Mutational analysis of a nanobody designed against threonylcarbamoyl-AMP synthase

Target, an amniote threonylcarbamoyl-AMP synthase: GGGGGGGGGGGGGGGGGGGGGGGGGGGGVAVPTDTVYGVACLAQDSAAVRSIYSLKGRNGAKPLAICLGDVERLYRYCHVNVPDELLRDLLPGPVTLVLQRSEELNKDLNPFTSLVGVRIPDHPFMRDLARACSGPLALTSANISAQGSTLSVLEFQDLWPQLSLVIDGGPIGDIQSPECRLGSTVVDLSVTGKFSIIRPGCALTPTVEILKKKYGLVPESS

Starting binder, a 122-residue nanobody: QVQLQESGGGLVQAGGSLRLSCAAAGRTSSIYAMGWFRQAPGKEREFVGTMSLSDGRTYYADSVKGRFIISRDNAKNTVYLQMNSLKPEDTAVYYCAAATSASNGYLYTVYWGQGTQVTVSS

Backbone model:
């Protein structure tokens, strides 16, 4: 799931099941995550990114998260103001970390912000998919018009014709539970010594405890 | 509510120049970035360039880098797009956009202008 970019975040092209996870140009690939269903594409493919913005809505410029397979790759696409141990305490996990983007990240991704939300999902399939790609995946939640987060592929059936591939990992969590639809906790760590909660999400309490008690970060009202 | 008013579009010969402007009105105190997108017939709207209003940093799509320049009027919430060395491929409706942040510059709402036509003849 994507935080500020949505619980499942990302999107992007490629056809055919299993083929490199469908991250190439064209429509996006629906994927299961540790929180909610998402749509993924190759973040460095500008045509794929534009298709995801078009799919997500008429205003278009909402931020997408990037999905990575491991913390080591995070340093290539982000400037990090926190200890490495902090990253590894939260990632993999149902949190989205908002950090300053590096110059290597596609300028067409989230062009109105110098920040990027980063996911390393607690989901082995998604980490393996991200590792198999030559660059980061852009990731966003798999939502239709005004509807909330989705926990099964049938809940976003209306999006299927716009997708290159739908990977059915089964239901995520309990589809009857509103708490399972909260998506990731989104926290801004882009300012040294401080944190702010962009979205509470499903892991708010344990995330805040780690940031405050273990690492001494100061909460900042947003 | 933010309202955007674009001007400066028109017909120009290849190799020529145009300058677009976009004035923001309304609740402008929350605008932290302004920029330009374009949409050619039959294509999706694509990023052209943005400027951060806090520090003036600009970012451009690769297709226009070195030819297009975003600038602003410090006394007003007005940004400009200077388009030089225009090519027929630059023909599009150009949209001004303004991004407002709820609190932190990550989550944003985008306001769009009505668009202004730029046509580059060969």
């Amino acid at each position: 799931g994507g935080g500020g970019g949505g619980g499942g975040g990302g999107g992007g092209g490629g056809g055919g099941g299993g083929g490199g996870g469908g991250g190439g140009g064209g429509g996006g690939v629906a994927v299961p995550t540790d929180t909610v269903y998402g749509v993924a594409c190759l973040a460095q493919d500008s045509a794929a990114v534009r298709s995801i913005y078009s799919l997500k809505g008429r205003n278009g410029a909402k931020p997408l998260a990037i999905c990575l397979g491991d913390v080591e790759r995070l340093y290539r696409y982000c400037h990090v103001n926190v200890p490495d141990e902090l990253l590894r305490d939260l990632l993999p996990g149902p949190v989205t970390l908002v950090l300053q983007r590096s110059e290597e990240l596609n300028k067409d991704l989230n062009p109105f912000t110098s920040l990027v939300g980063v996911r390393i999902p607690d989901h082995p399939f998604m980490r393996d998919l991200a590792r198999a790609c030559s660059g980061p995946l852009a990731l966003t939640s798999a939502n239709i018009s005004a509807q909330g987060s989705t926990l099964s592929v049938l809940e976003f059936q209306d999006l299927w014709p716009q997708l290159s591939l739908v990977i059915d990992g089964g239901p995520i969590g309990d589809i009857q539970s509103p708490e399972c639809r909260l998506g990731s906790t989104v926290v801004d760590l882009s300012v040294t010594g401080k944190f702010s909660i962009i979205r509470p999400g499903c892991a708010l309490t344990p995330t805040v405890e780690i940031l405050k008690k273990k690492y001494g970060l100061v909460p900042e009202s947003s | 509510q933010v309202q955007l008013q674009e001007s400066g579009g028109g017909l120009v010969q290849a190799g020529g120049s145009l300058r677009l402007s976009c004035a923001a009105a309304g609740r402008t105190s929350s605008i932290y970035a302004m920029g330009w997108f374009r949409q050619a017939p039959g294509k999706e709207r694509e990023f052209v360039g943005t400027m951060s209003l806090s520090d003036g940093r600009t970012y451009y799509a690769d297709s226009v880098k070195g030819r297009f320049i975003i600038s602003r009027d410090n006394a007003k919430n007005t940004v400009y797009l200077q388009m030089n060395s225009l090519k027929p491929e630059d023909t599009a409706v150009y949209y001004c956009a303004a991004a407002t942040s709820a609190s932190n510059g990550y989550l944003y709402t985008v306001y769009w202008g009505q668009g202004t036509q730029v046509t580059v003849s060969s």

The site centred on target loop residues Pro111, Phe112 and Thr113, together with Lys62, Pro63 and a strand surface including Val98, Leu115 to Gly117 and Ile198. Binder residues Tyr32, Phe37, Thr50, Ala97, Ala99, Tyr108 and Val110 surrounded target Phe112, while binder Tyr106 lay against the strands. Numbering is sequential along each chain and follows no antibody scheme. All structures and effects on binding described here were computed by a prediction model, not measured in a laboratory. The starting binder served as the current lead until displaced.

Design 1. Lysine in place of Arg57 in CDR2, with arginine in place of Ala102 in CDR3, left the score essentially unchanged. Neither original residue had a steady contact. Lys57 only grazed target Glu103, and Arg102 found no partner. The pose shifted and binder Lys65 moved away from the like charge of target Lys107, without evident benefit.

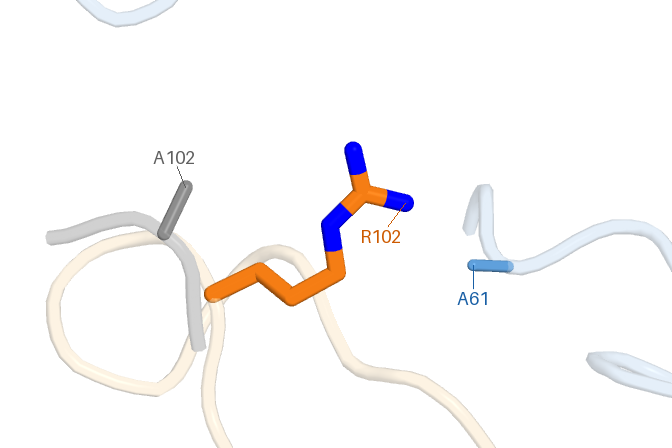
Arginine in place of binder Ala102, with the old side chain gray, the new one orange and target Ala61 blue. Each close-up shows one of several predicted models, with close polar atoms joined by dashes; the text follows the consensus of the predictions, so the two can differ.

Design 2. Tyrosine in place of Leu107 in CDR3 was equivalent to the current lead by the score. The ring preserved leucine's packing against target Ile198 and also reached target Pro63, but the added contact brought no advantage and the mutation was not kept.

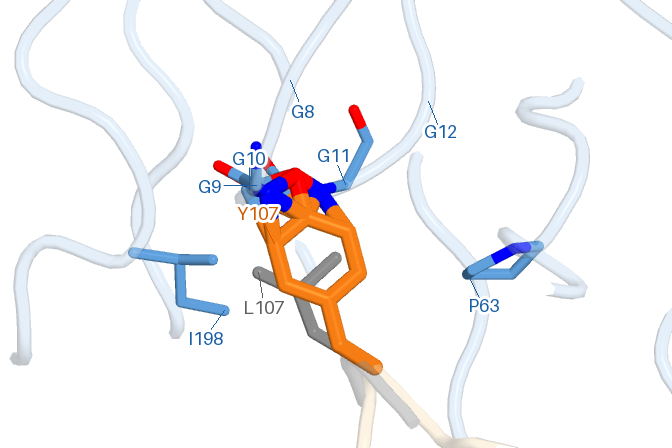
Tyrosine in place of binder Leu107, with target Pro63, Ile198 and Gly8 to Gly12.

Design 3. With valine in place of Thr100 and lysine in place of Ser103, both in CDR3, the score stayed about level. Position 100 had no stable contact before or after, and lysine gave up serine's marginal approach to target Ser222. Binder Asn104 also lost its packing against target Ile198, at no apparent cost.

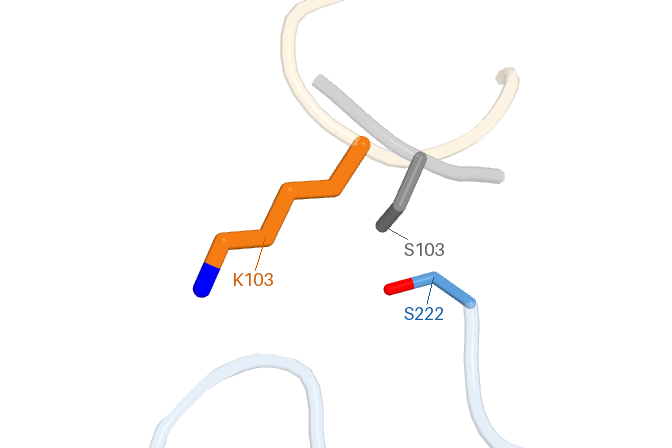
Lysine in place of binder Ser103, with target Ser222.

Design 4. Threonine in place of Ser52 in CDR2 and valine in place of Ala99 in CDR3 gave a design inferior by the score. Ser52 had made no steady contact, whereas Ala99 had rested against target Phe112. The branched valine may have crowded that ring, but the complex could not be modelled reliably and neither mutation was tested alone.

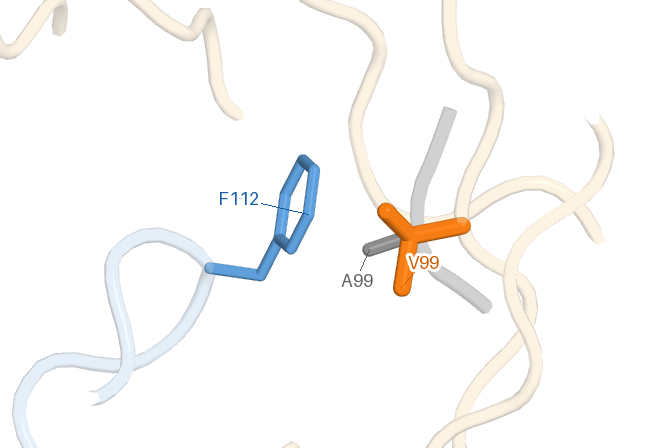
Valine in place of binder Ala99, with target Phe112.

Design 5. Tryptophan in place of Thr50 in CDR2, combined with leucine in place of Tyr106 in CDR3, proved far inferior by the score. Thr50 had hydrogen-bonded to the backbone of target Pro111 and touched Phe112. Tyr106 had covered target Pro63, Val98 and Leu115 to Gly117, bonding to the Gly117 backbone. No dependable pose emerged. Tryptophan was plausibly too bulky and leucine too small, and either could have caused the loss.

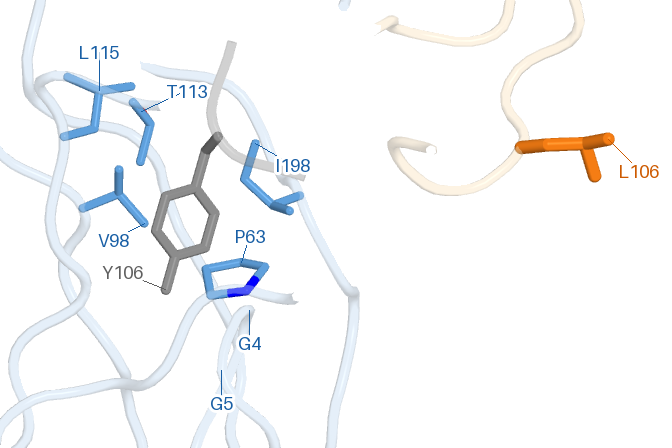
Leucine in place of binder Tyr106, overlaid on the earlier pose, with target Pro63, Val98, Thr113, Leu115 and Ile198.

Design 6. Phenylalanine in place of Leu107 made no appreciable difference to the score. It retained contact with target Ile198 and added one with target Gly2, in a glycine stretch that is probably flexible. As in design 2, an aromatic ring here seemed to offer nothing over leucine.

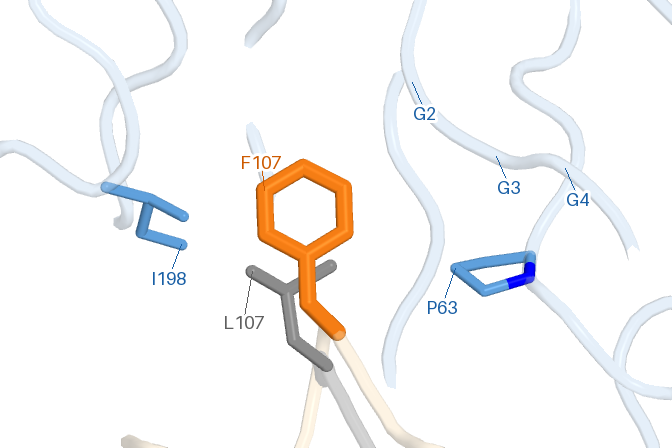
Phenylalanine in place of binder Leu107, with target Gly2 to Gly4, Pro63 and Ile198.

Design 7. Serine in place of Asn104 and proline in place of Gly105, both in CDR3, scored on a par with the current lead. Asparagine had packed against target Ile198, whereas the shorter serine only brushed it and target Asp188. Proline preserved glycine's backbone hydrogen bond to target Thr113, suggesting that the loop tolerated a more rigid residue. Binder Lys65 again moved away from target Lys107.

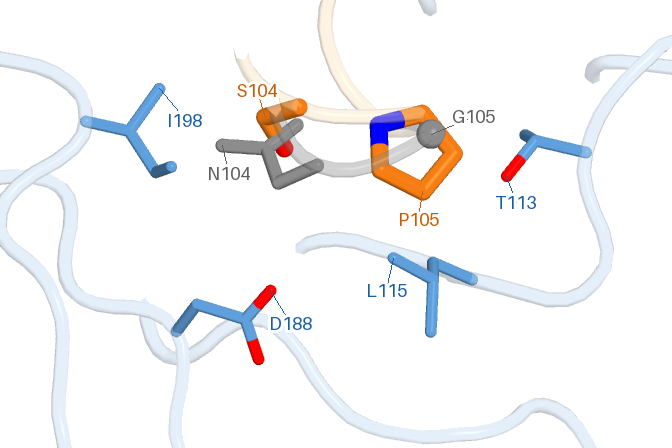
Serine and proline in place of binder Asn104 and Gly105, with target Thr113, Leu115, Asp188 and Ile198.

Design 8. Aspartate in place of Tyr32 in CDR1, together with phenylalanine in place of Tyr106, was inferior by the score. Tyr32 had packed against target Phe112 and hydrogen-bonded to its backbone. Aspartate would put a charge beside that nonpolar ring, while phenylalanine lacks the hydroxyl that presumably bonded to target Gly117. The new pose was uncertain, and the two effects could not be separated.

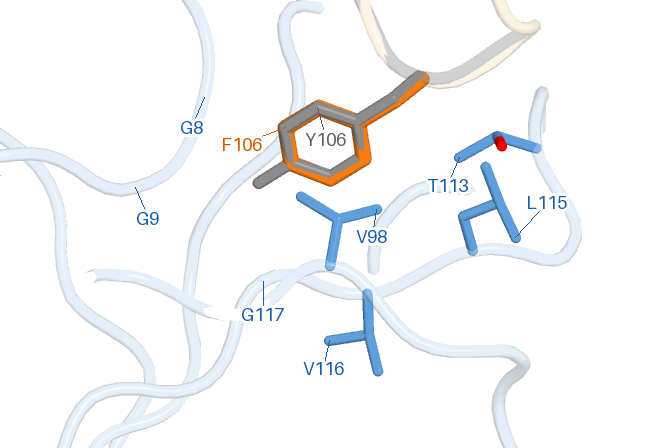
Phenylalanine in place of binder Tyr106, with target Val98, Thr113 and Leu115 to Gly117.

Design 9. Aspartate in place of Thr109 in CDR3 was neutral by the score. Threonine had lacked a steady partner, and the carboxylate formed a salt bridge with target Lys62. Binder Asn104, however, no longer packed against target Ile198, which may have offset the gain. The starting binder remained the current lead.

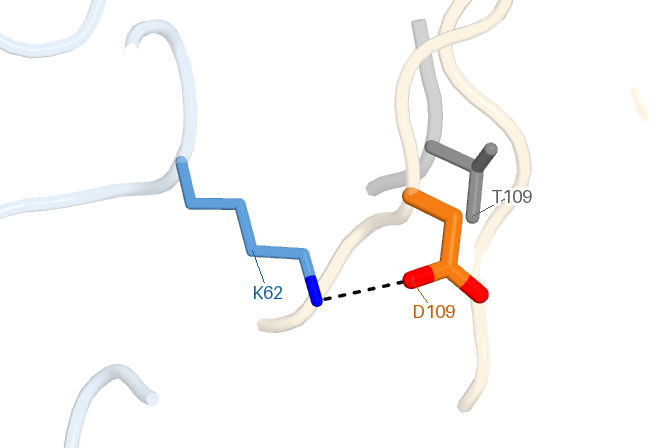
Aspartate in place of binder Thr109, with target Lys62.

Design 10. With tryptophan in place of Gly35 in CDR1 and leucine in place of Thr50, the design was greatly inferior by the score. Gly35 had lain just within reach of target Phe112, so an indole there may have occupied space needed by that ring. Leucine also could not supply threonine's side-chain hydrogen bond to target Pro111. Both explanations were inferences, since the binder could not be placed with confidence.

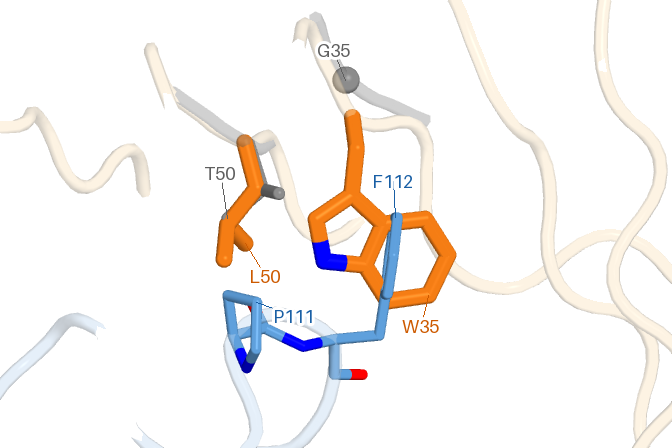
Tryptophan and leucine in place of binder Gly35 and Thr50, overlaid on the earlier pose, with target Pro111 and Phe112.

Design 11. Proline in place of Gly105, paired with aspartate in place of Thr109, was superior by the score, and this design became the current lead. Pro105 kept the backbone bond to target Thr113, and Asp109 again bridged to target Lys62. Binder Asn104 gained a hydrogen bond to target Asp188, although binder Tyr106 lost its bond to target Gly117. Neither mutation had brought a gain in its earlier setting (designs 7 and 9). Proline may have stiffened the loop so that Asn104 and Asp109 could engage together.

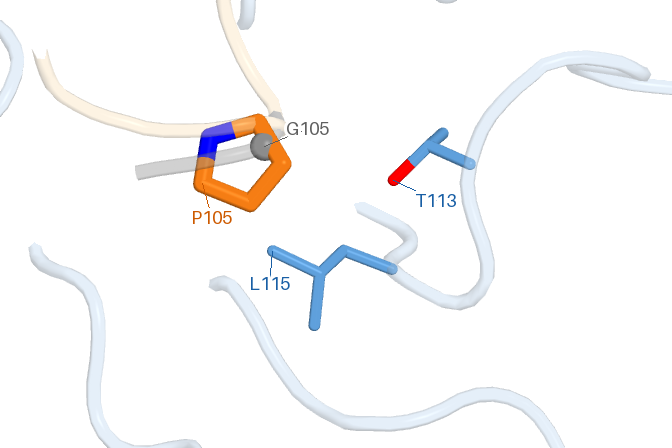
Proline in place of binder Gly105, with target Thr113 and Leu115.

Design 12. Phenylalanine in place of Tyr32 and aspartate in place of Leu107 yielded a design superior to the current lead by the score, and both were carried forward. Position 32 exchanged a hydrogen bond to the backbone of target Phe112 for packing against that residue. Asp107 stayed against target Ile198 and added a salt bridge to target Lys62. Elsewhere, binder Glu46 formed a salt bridge with target Arg50, binder Tyr106 regained its bond to target Gly117, and binder Tyr108 stopped packing against target Ala61. Better charge pairing was a plausible contributor, although neither mutation was isolated.

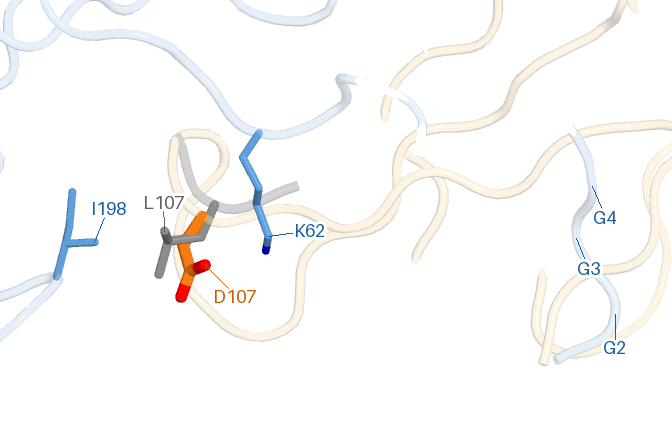
Aspartate in place of binder Leu107, with target Gly2 to Gly4, Lys62 and Ile198.

Design 13. Lysine in place of Thr50, with leucine in place of Tyr106, was markedly inferior by the score and gave no trustworthy pose. A long, charged side chain probably fitted poorly where threonine had nestled against target Pro111 and Phe112. Leucine was also unlikely to match tyrosine's broad contact with the target strands. Design 5 had likewise altered both positions, so their separate roles stayed unresolved.

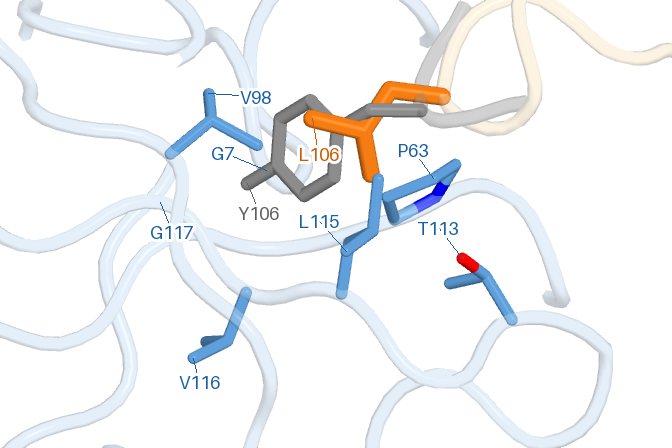
Leucine in place of binder Tyr106, with target Pro63, Val98, Thr113 and Leu115 to Gly117.

Design 14. Methionine in place of Tyr108 in CDR3 was far superior by the score, making this design the current lead. Tyrosine had hydrogen-bonded to the backbone of target Ala61 and packed against target Pro63, Phe112 and Thr113. Methionine gave up the bond, kept the packing and extended it to target Lys62. Binder Arg45 gained a hydrogen bond to the backbone of target Gly57, while binder Phe47 lost contact with target Asp108. The slimmer, flexible side chain may have fitted between the target loops better than the rigid ring.

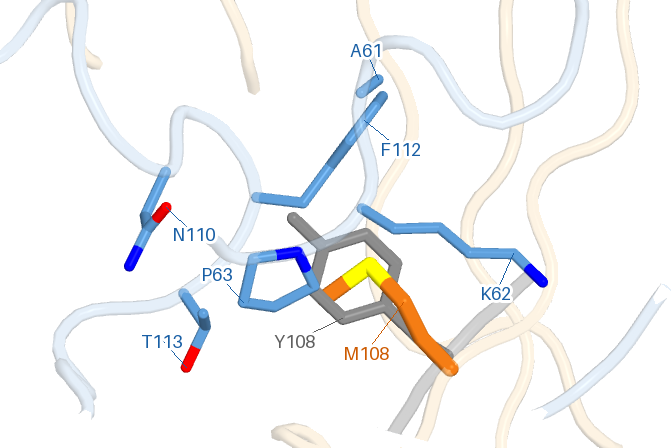
Methionine in place of binder Tyr108, with target Ala61 to Pro63, Asn110, Phe112 and Thr113.

Design 15. Methionine in place of Ala97 and asparagine in place of Asp109, both in CDR3, made the design far inferior by the score. Ala97 had abutted target Phe112, where methionine may not have fitted, and neutral asparagine could not sustain the salt bridge to target Lys62. No reliable pose was available to distinguish these causes.

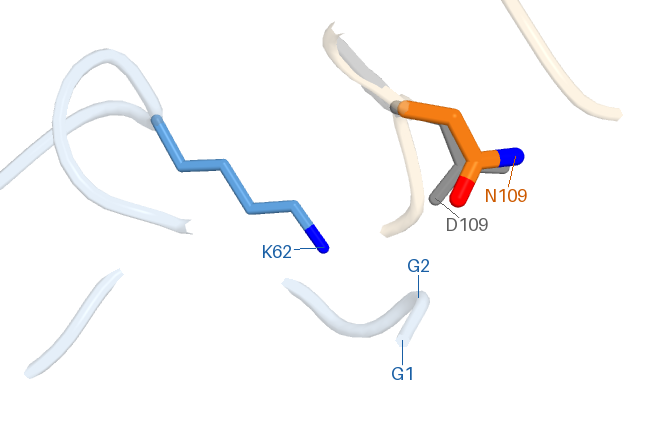
Asparagine in place of binder Asp109, overlaid on the earlier pose, with target Gly1, Gly2 and Lys62.

Design 14 was the best overall, far superior to the starting binder by the score and with a confidently predicted interface. It carried the new residues Phe32, Pro105, Asp107, Met108 and Asp109.

Final sequence: QVQLQESGGGLVQAGGSLRLSCAAAGRTSSIFAMGWFRQAPGKEREFVGTMSLSDGRTYYADSVKGRFIISRDNAKNTVYLQMNSLKPEDTAVYYCAAATSASNPYDMDVYWGQGTQVTVSS

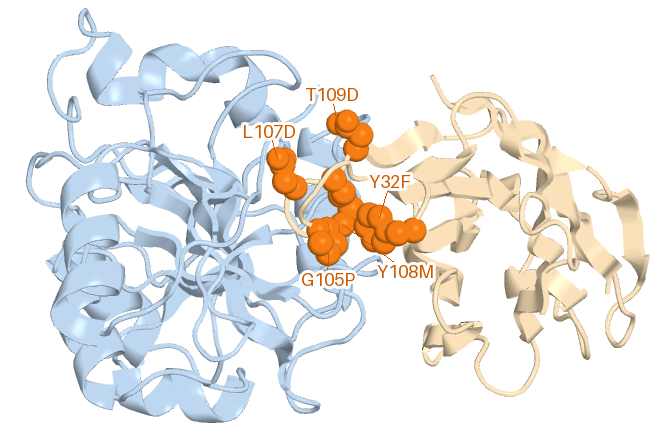
The final complex, with the target pale blue, the binder pale orange and side chains that differ from the start as orange spheres.

The predictions favored a close-fitting pocket for target Pro111 and Phe112, lined by binder Ala33, Phe37, Thr50, Ala97, Ala99 and Val110, with flexible, nonpolar methionine at 108 as the clearest single gain. They also favored keeping binder Tyr106 across the target strands, and combining Pro105 with an aspartate at 109 that paired with target Lys62. Binder Phe32 and Asp107 helped as a pair, although in the final model Asp107 retained only its packing against target Ile198. At the rim, binder Glu46, Asp62 and Asn104 supplied charged or polar partners for target Arg50, Lys107 and Asp188, respectively. Aromatic rings at binder position 107 added nothing. Every inferior design contained two mutations, so individual blame was uncertain, but the pattern argued against enlarging binder positions 35, 50, 97 or 99, placing a charge at 32, replacing Tyr106 or neutralizing Asp109.